# Designing a minibinder against a MoaD/ThiS family protein

The target is a bacterial member of the MoaD/ThiS family, a group known for small sulfur carriers with a ubiquitin-like fold. Its site spans several strands and adjoining loops, mixing hydrophobic side chains with acidic residues and arginines.

Target sequence: MRIEVVTWVTKLTGGDGTQRQQFDEPVATGATVRSVLRQFSLRFPQLHEALWDRQSEDLAEHIEVLVNDTVLGISHTLDSEVKEGDRISLVGAFIRSPGVPRRDLCPHPRSP

Starting binder, 70 residues with three helices: SNDDFNFSEDLLLEIMAFIGKLIRKSGKPYSAKEAARLIYDEFKEDGVTLEELEKVAELFLEKNYGMKAQ

Co-folded model of the target and the binder:
């Protein structure tokens, strides 16, 4: 299967923070989104630290996981099985536009 | 494919991820127009128009929920 890493997340897998990276990963029988991501992230300690919430053993909120271009938690969960031909994307879901002055995007009441 | 947009596939994925985060935090899906309006200030400095964000939100809802634009 394929794991794609995009944006600033690429800095955690040896990239430059901009250019997309793609990794081919083996899929064992009965592999899940959780098991594949856990095995992958163990090869990249900085990714492992950013991807997983140590207290909950669930995904941290800083990196969004998409399975075949769908957001995790809709058609797939961490415990859903994956197969050859599946694609997982790791995307930074946080403040964008580094170094550019932002308008007031502070915790305004519009943000629930 | 994402070739129908005036911005990179990486930016498209970031927008879709941000919409997913927004829905997960609120506990309900937004319409395409609502989602685009809520994220516009975040993405407008990348040169993305509100209309383009509405189209991405429509794509997001179709891919994730099987919904057509309403």
């Amino acid at each position: 299967m394929r794991i794609e890493v995009v944006t600033w997340v690429t800095k955690l897998t040896g990239g430059d923070g901009t250019q997309r990276q793609q990794f081919d990963e083996p899929v064992a029988t009965g592999a899940t989104v959780r098991s594949v991501l856990r095995q992958f992230s163990l090869r990249f300690p900085q990714l492992h630290e950013a991807l997983w919430d140590r207290q909950s053993e669930d995904l941290a909120e800083h990196i969004e996981v998409l399975v075949n271009d769908t957001v995790l938690g809709i058609s797939h969960t961490l415990d859903s099985e994956v197969k050859e031909g599946d694609r997982i994307s790791l995307v930074g879901a946080f403040i964008r536009s580094p170094g550019v002055p932002r308008r007031d995007l502070c915790p305004h009441p519009r943000s629930p | 494919s994402n070739d129908d947009f005036n911005f990179s596939e990486d930016l498209l994925l970031e927008i879709m991820a941000f919409i997913g985060k927004l829905i997960r935090k609120s506990g309900k899906p937004y319409s395409a127009k609502e989602a685009a309006r809520l994220i516009y200030d975040e993405f407008k400095e990348d040169g993305v128009t509100l209309e383009e964000l509405e189209k991405v939100a429509e794509l997001f809802l179709e891919k994730n929920y099987g919904m057509k634009a309403q």

All structures and binding effects here come from computer modelling, not measurement. Each trial edits the parent, meaning the best design so far, and is compared with it. Residues belong to the binder unless marked as the target's.

## The helix 3 contacts and the face of helix 1

Trial 1 is K63H+N64H. Lys63 forms a salt bridge with target Asp69, while Asn64 lies against target Thr70 and Ile74 and hydrogen-bonds to the backbone of target Val71. The predicted effect is negative. No reliable binding pose emerges, perhaps because histidine reproduces neither lysine's charge nor asparagine's bonding geometry.

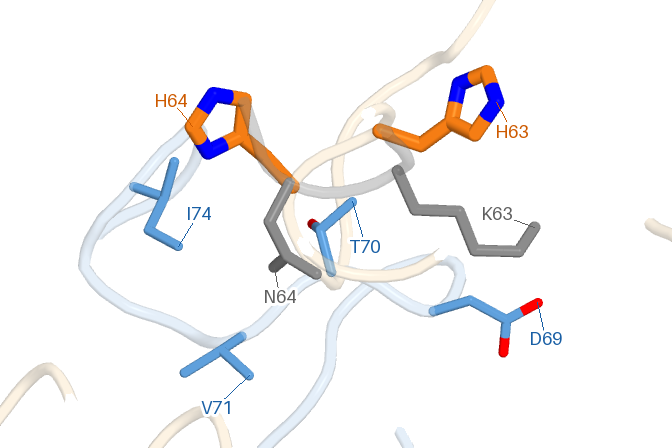
K63H+N64H overlaid on the parent's pose, with old side chains gray, new ones orange, and target Asp69, Thr70, Val71 and Ile74 blue. These views use one predicted model apiece and draw its polar contacts as dashes; some don't hold up in repeat predictions, and the text doesn't count them.

Trial 2, F18I+F60W, changes Phe18, which grazes target Phe94, and Phe60, which rests on target Val71. The pair is computed to be unfavorable. The binder's placement becomes uncertain, suggesting that shape matters as well as hydrophobicity at one or both positions.

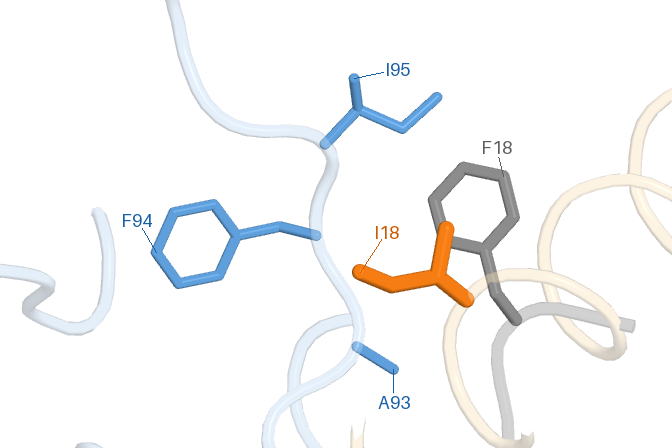
F18I beside target Ala93, Phe94 and Ile95.

In trial 3, D41Q+Y65L, Asp41 has no stable target contact and Tyr65 leans on target Ile74. Predicted binding is about unchanged. The pose shifts, but Leu65 still meets the same isoleucine, so this contact seems not to require a ring.

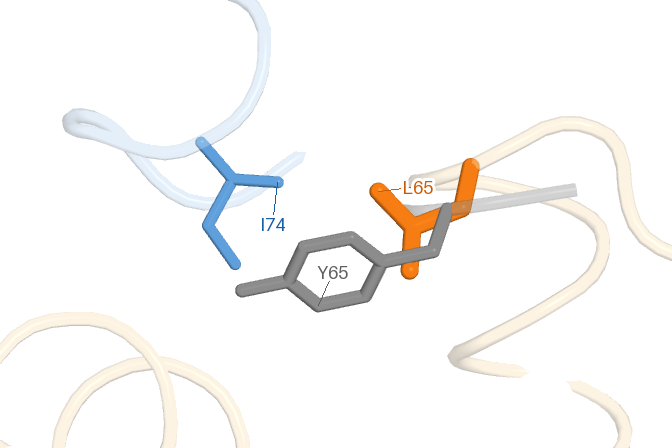
Y65L beside target Ile74.

Trial 4, A17L+N64L, replaces Ala17, tucked against target Glu64 and Val91, and Asn64, bonded to the backbone of target Val71. It is predicted to diminish binding, and yields no dependable pose. Leucine may crowd position 17, and its side chain cannot hydrogen-bond at 64.

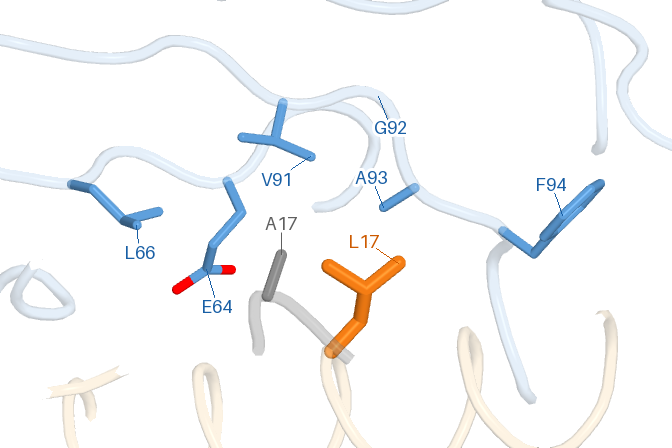
A17L among target Glu64, Leu66, Val91 and Phe94.

Trial 5, E9Q+A17L, changes the same alanine along with Glu9, a salt-bridge partner of target Arg20. The predicted effect is negative, with the pose unresolved. Crowding by Leu17 would fit both trials, although losing Glu9's charge may also contribute.

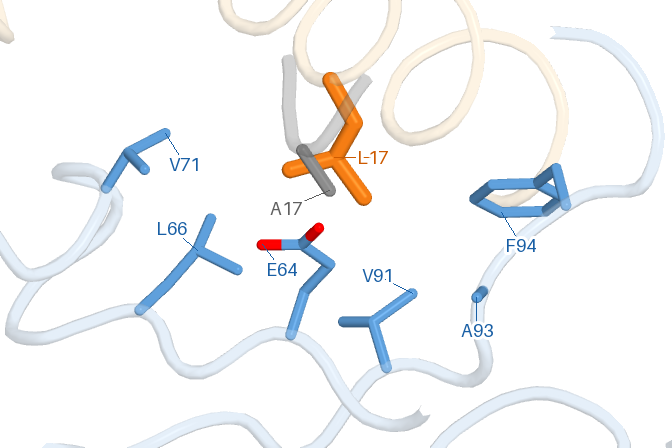
A17L among target Glu64, Leu66, Val71 and Val91.

Trial 6 is D10E+N64F. Asp10 pairs with target Arg20, and Asn64 sits against target Thr70, Val71 and Ile74. The result is computed to be unfavorable, and the binder cannot be placed reliably. Phenylalanine's bulk and lack of hydrogen bonding are plausible causes, as is the longer acid.

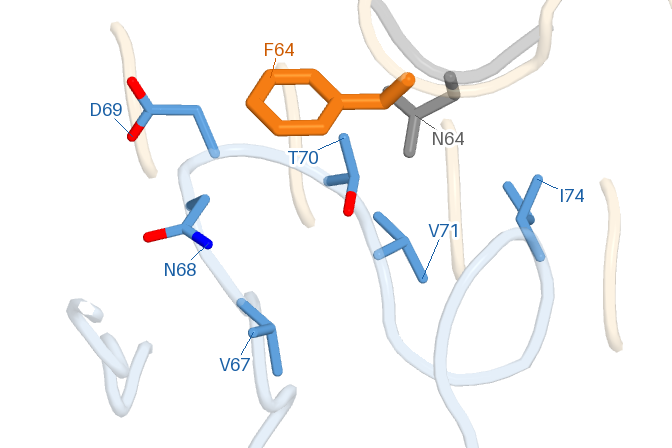
N64F overlaid on the parent's pose, near target Asp69, Thr70, Val71 and Ile74.

Trial 7, E14D+E42Y, alters two neighbors of target Arg96: Glu14 forms a salt bridge with it and touches target Thr7, while Glu42 hydrogen-bonds to its backbone. The predicted effect is neutral. Asp14 pairs with target Arg96 and Arg102 and meets target Phe94, and Tyr42 lies along target Arg96, Ser97 and Pro98. Lys25 loses its bridge to target Glu61, so gains and losses may cancel.

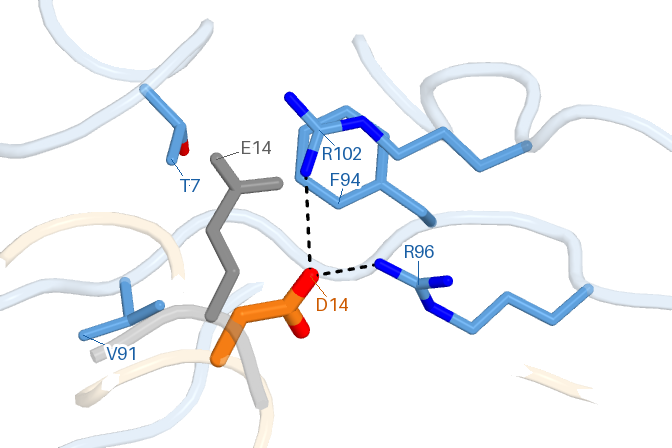
E14D with target Thr7, Phe94, Arg96 and Arg102.

Trial 8, L13Q+N64Y, edits Leu13, in light contact with target residues including Val6, Leu66 and Val91, and the backbone-bonding Asn64. These edits are predicted to diminish binding. No clear pose remains, possibly because glutamine suits those hydrophobic neighbors poorly or tyrosine is too large for position 64.

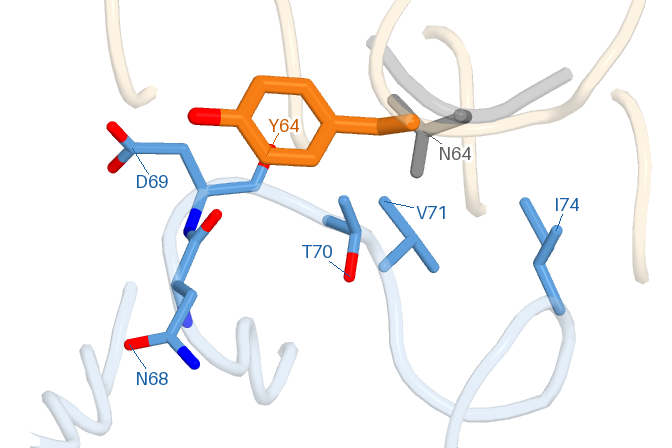
N64Y overlaid on the parent's pose, near target Asp69, Thr70, Val71 and Ile74.

## The target's charged patches and the helices facing them

Trial 9 is K21R+E42D. Lys21 only brushes target Glu64, Ala93 and Phe94, and Glu42 bonds to the backbone of target Arg96. The predicted effect is positive, and both edits enter the parent. Arg21 forms salt bridges with target Glu61 and Glu64 and a hydrogen bond to the former's backbone. Asp42 pairs with target Arg96, and Met16 gains contact with target Asp69. Arginine's broad charged group probably helps by spanning both acids, though either edit could contribute.

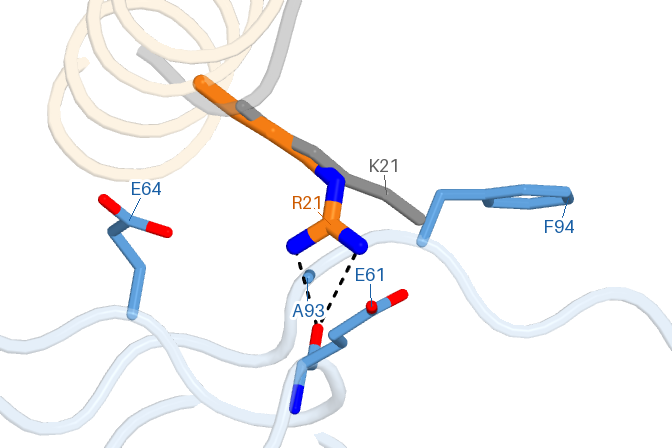
K21R with target Glu61, Glu64, Ala93 and Phe94.

Trial 10, D41G+K63R, changes the noncontacting Asp41 and Lys63, which both packs and pairs with target Asp69. The combination is computed to be unfavorable. Arg63 keeps the salt bridge, but neither it nor Met16 packs against that aspartate. Looser packing may be responsible, or glycine may weaken helix 2.

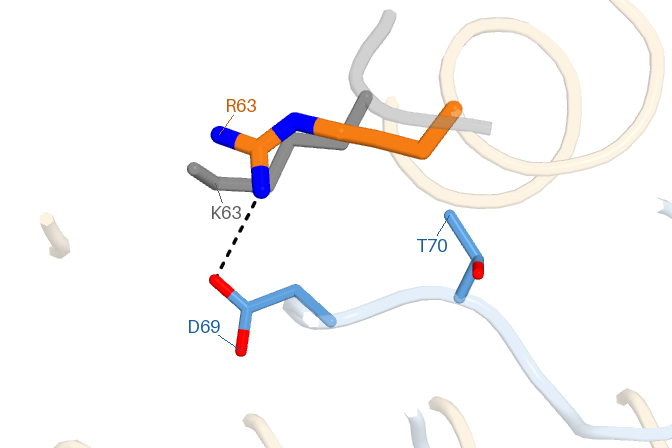
K63R beside target Asp69 and Thr70.

Trial 11, A35M+A57G, replaces alanines in helices 2 and 3, neither in steady contact with the target. It is predicted to boost binding greatly and becomes the parent. The new residues also stay off the interface. Arg21 now packs against target Glu64, while Met16 loses target Asp69 and Asp42 loses its bridge to target Arg96. These contacts do not explain the gain; altered packing between the helices is one possibility.

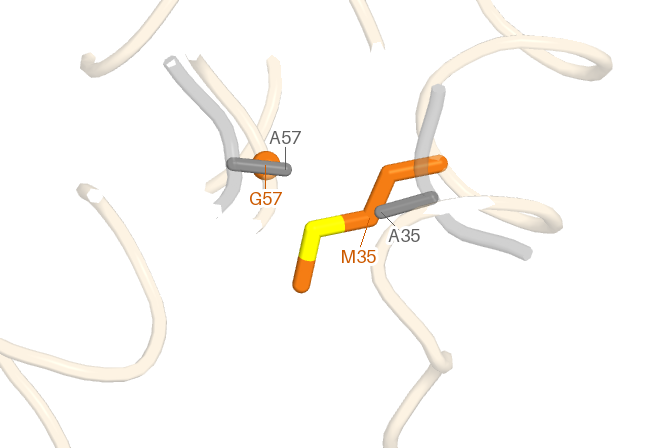
A35M+A57G, with no target residue near enough to draw.

In trial 12, K25N+N64W, Lys25 pairs with target Glu61 and Asn64 holds the backbone of target Val71. The predicted effect is strongly negative, leaving no trustworthy pose. Removing polar anchors from two helices at once is a likely cause.

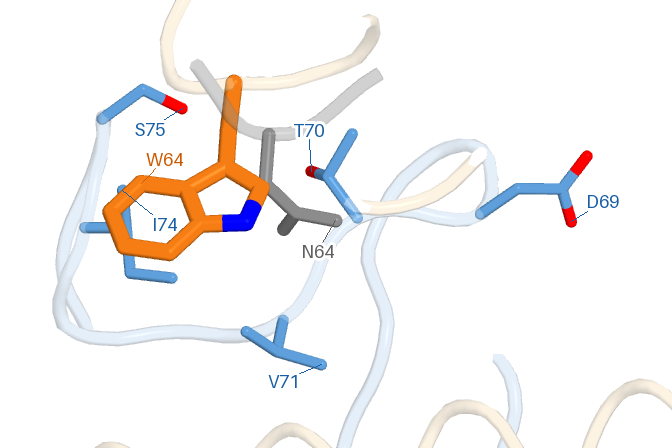
N64W overlaid on the parent's pose, near target Thr70, Val71, Ile74 and Ser75.

Trial 13, A17G+E45D, shortens Ala17, which sits against target Glu64 and Val91, and Glu45, here paired with target Arg96. Computed binding stays about level. Both new residues make only glancing contacts, while Glu9 gains packing against target Arg20. Position 17 appears to tolerate shrinking better than growing.

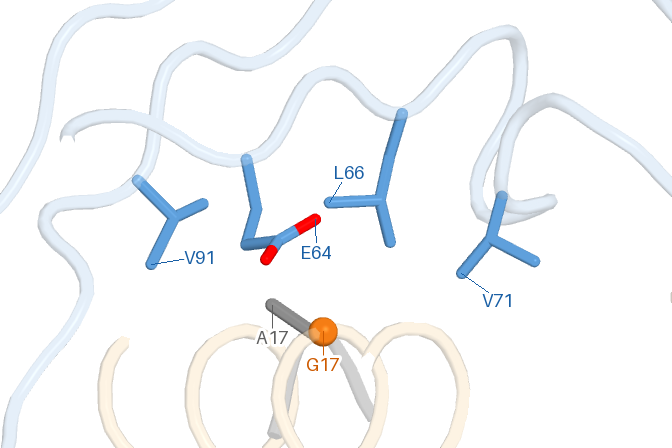
A17G among target Glu64, Leu66, Val71 and Val91.

Trial 14 is D42W+Y65F. Asp42 now only skims target Phe94 and Arg96, and Tyr65 contacts target Ile74. The pair is computed to be highly unfavorable. Phe65 keeps its contact, and Trp42 stretches along target Arg96, Ser97 and Pro98. Glu14 trades target Thr7 and Val91 for target Phe94 and Arg96, and Phe18 loses target Phe94. This disturbance of helix 1 may be the cost, but bulk alone is a doubtful explanation, since Tyr42 is tolerated in trial 7.

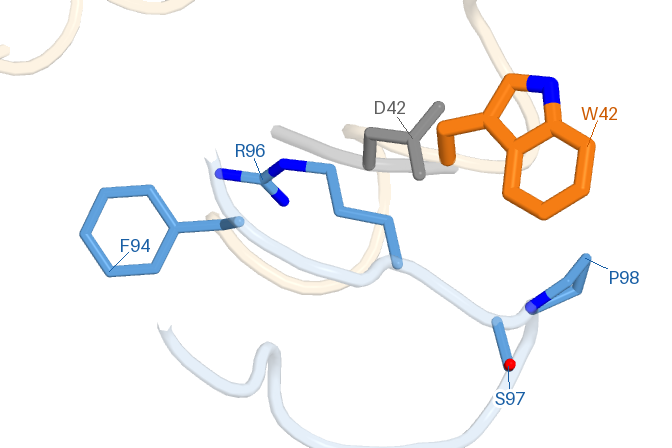
D42W with target Phe94, Arg96, Ser97 and Pro98.

Trial 15, R21N+D46S, replaces Arg21, which bridges target Glu61 and Glu64, and Asp46, which has no lasting contact in this parent. It is predicted to diminish binding sharply. Asn21 scarcely reaches target Glu64 and Ser46 stays unengaged, pointing to lost charge and reach at 21.

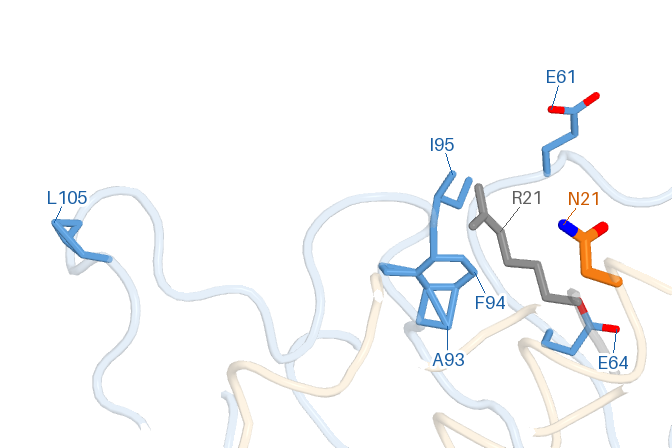
R21N with target Glu61, Glu64, Ala93 and Phe94.

Trial 16, R21K+R24K, changes that same arginine and Arg24, another partner of target Glu64. The predicted effect is strongly negative. Lys24 retains its salt bridge and bonds to the backbone of target Leu72. Lys21 reaches target Ala93 and the backbone of target Glu61 but forms neither of arginine's salt bridges. Positive charge alone seems insufficient here.

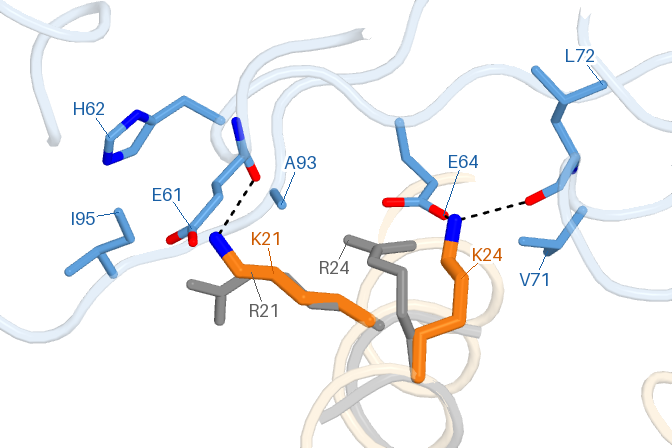
R21K+R24K with target Glu61, Glu64, Leu72 and Ala93.

## Around target Asp69 and Glu64

Trial 17, D3Y+D4G, edits two aspartates in the N-terminal loop, both without stable target contacts. The change is computed to be favorable and is carried forward. Tyr3 lies against target Asp69 and hydrogen-bonds to it, while Gly4 stays free. Lys63 loses its packing on that aspartate, and Glu9 packs against target Arg20 but approaches the like charges of target Glu4 and Asp69. The tyrosine contact, reduced negative charge or both may account for the gain.

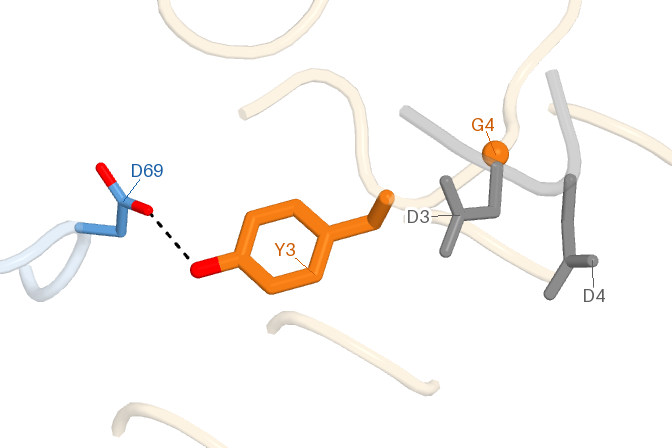
D3Y+D4G beside target Asp69.

Trial 18 is R21M+K63R. In this parent, Arg21 makes only light contacts around target Glu61, Glu64 and Ala93, as does Lys63 with target Asp69 and Thr70. The edits are predicted to diminish binding greatly. Met21 hardly engages, and Arg63 bonds to the backbone of target Asn68. Tyr3 loses its packing on target Asp69, and Glu14 its bridge to target Arg102. Losing charge near the glutamates could matter, as could disturbing Tyr3.

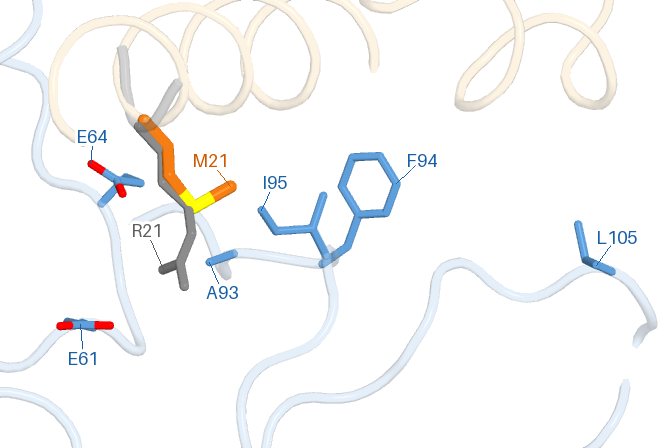
R21M with target Glu61, Glu64, Ala93 and Phe94.

Trial 19, R21K+D42E, restores two starting residues, replacing the lightly engaged Arg21 and Asp42, which rests against target Arg96. The predicted effect is negative. Lys21 makes similarly faint contacts, Glu42 adds a salt bridge to target Arg102, and Tyr3 loses its packing on target Asp69. The result agrees with trial 9, though the contacts offer no clear reason.

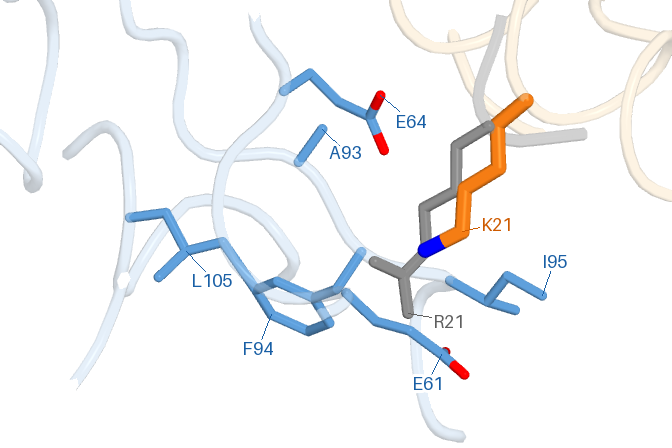
R21K with target Glu61, Glu64, Ala93 and Ile95.

## The whole interface

The best design comes from trial 17 and carries D3Y+D4G+K21R+A35M+E42D+A57G. Its predicted binding is far better than the starting binder's, and its interface is modelled with confidence.

Final sequence: SNYGFNFSEDLLLEIMAFIGRLIRKSGKPYSAKEMARLIYDDFKEDGVTLEELEKVGELFLEKNYGMKAQ

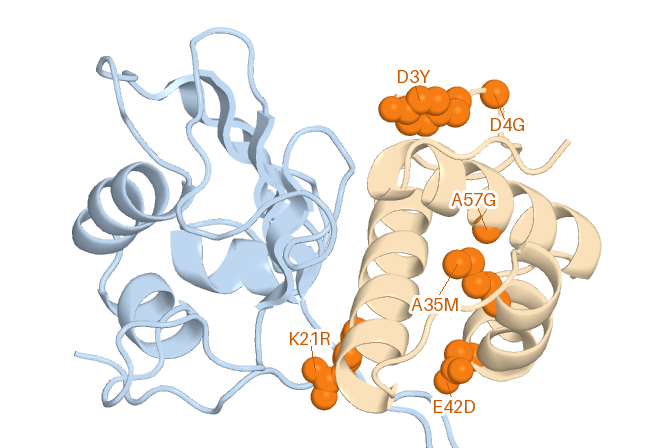
The final complex, with the target pale blue, the binder pale orange and side chains that differ from the start as orange spheres.

The predictions favor a small residue at 17 against target Glu64 and Val91, with hydrophobic contacts nearby: Phe18 and Phe43 on target Phe94, Phe60 on target Val71, and tyrosine or leucine at 65 on target Ile74. They favor Asn64 for its bond to the backbone of target Val71. Charges are best matched to each patch, with Arg21, Arg24 and Lys25 toward target Glu61 and Glu64, acids at 9 and 10 toward target Arg20, and Glu14 and Asp42 toward target Arg102 and Arg96. The Tyr3 and Gly4 pair near target Asp69 is also favored, as is Met35 with Gly57 away from the interface.

The predictions argue against replacing Asn64 or Arg21, placing leucine at 17, and swapping Lys63 for histidine or arginine, as well as against F18I+F60W and D42W+Y65F. Every trial changes two residues, so preferences at single positions remain inferences, best supported at 21 and 64, where the pattern recurs with different accompanying edits.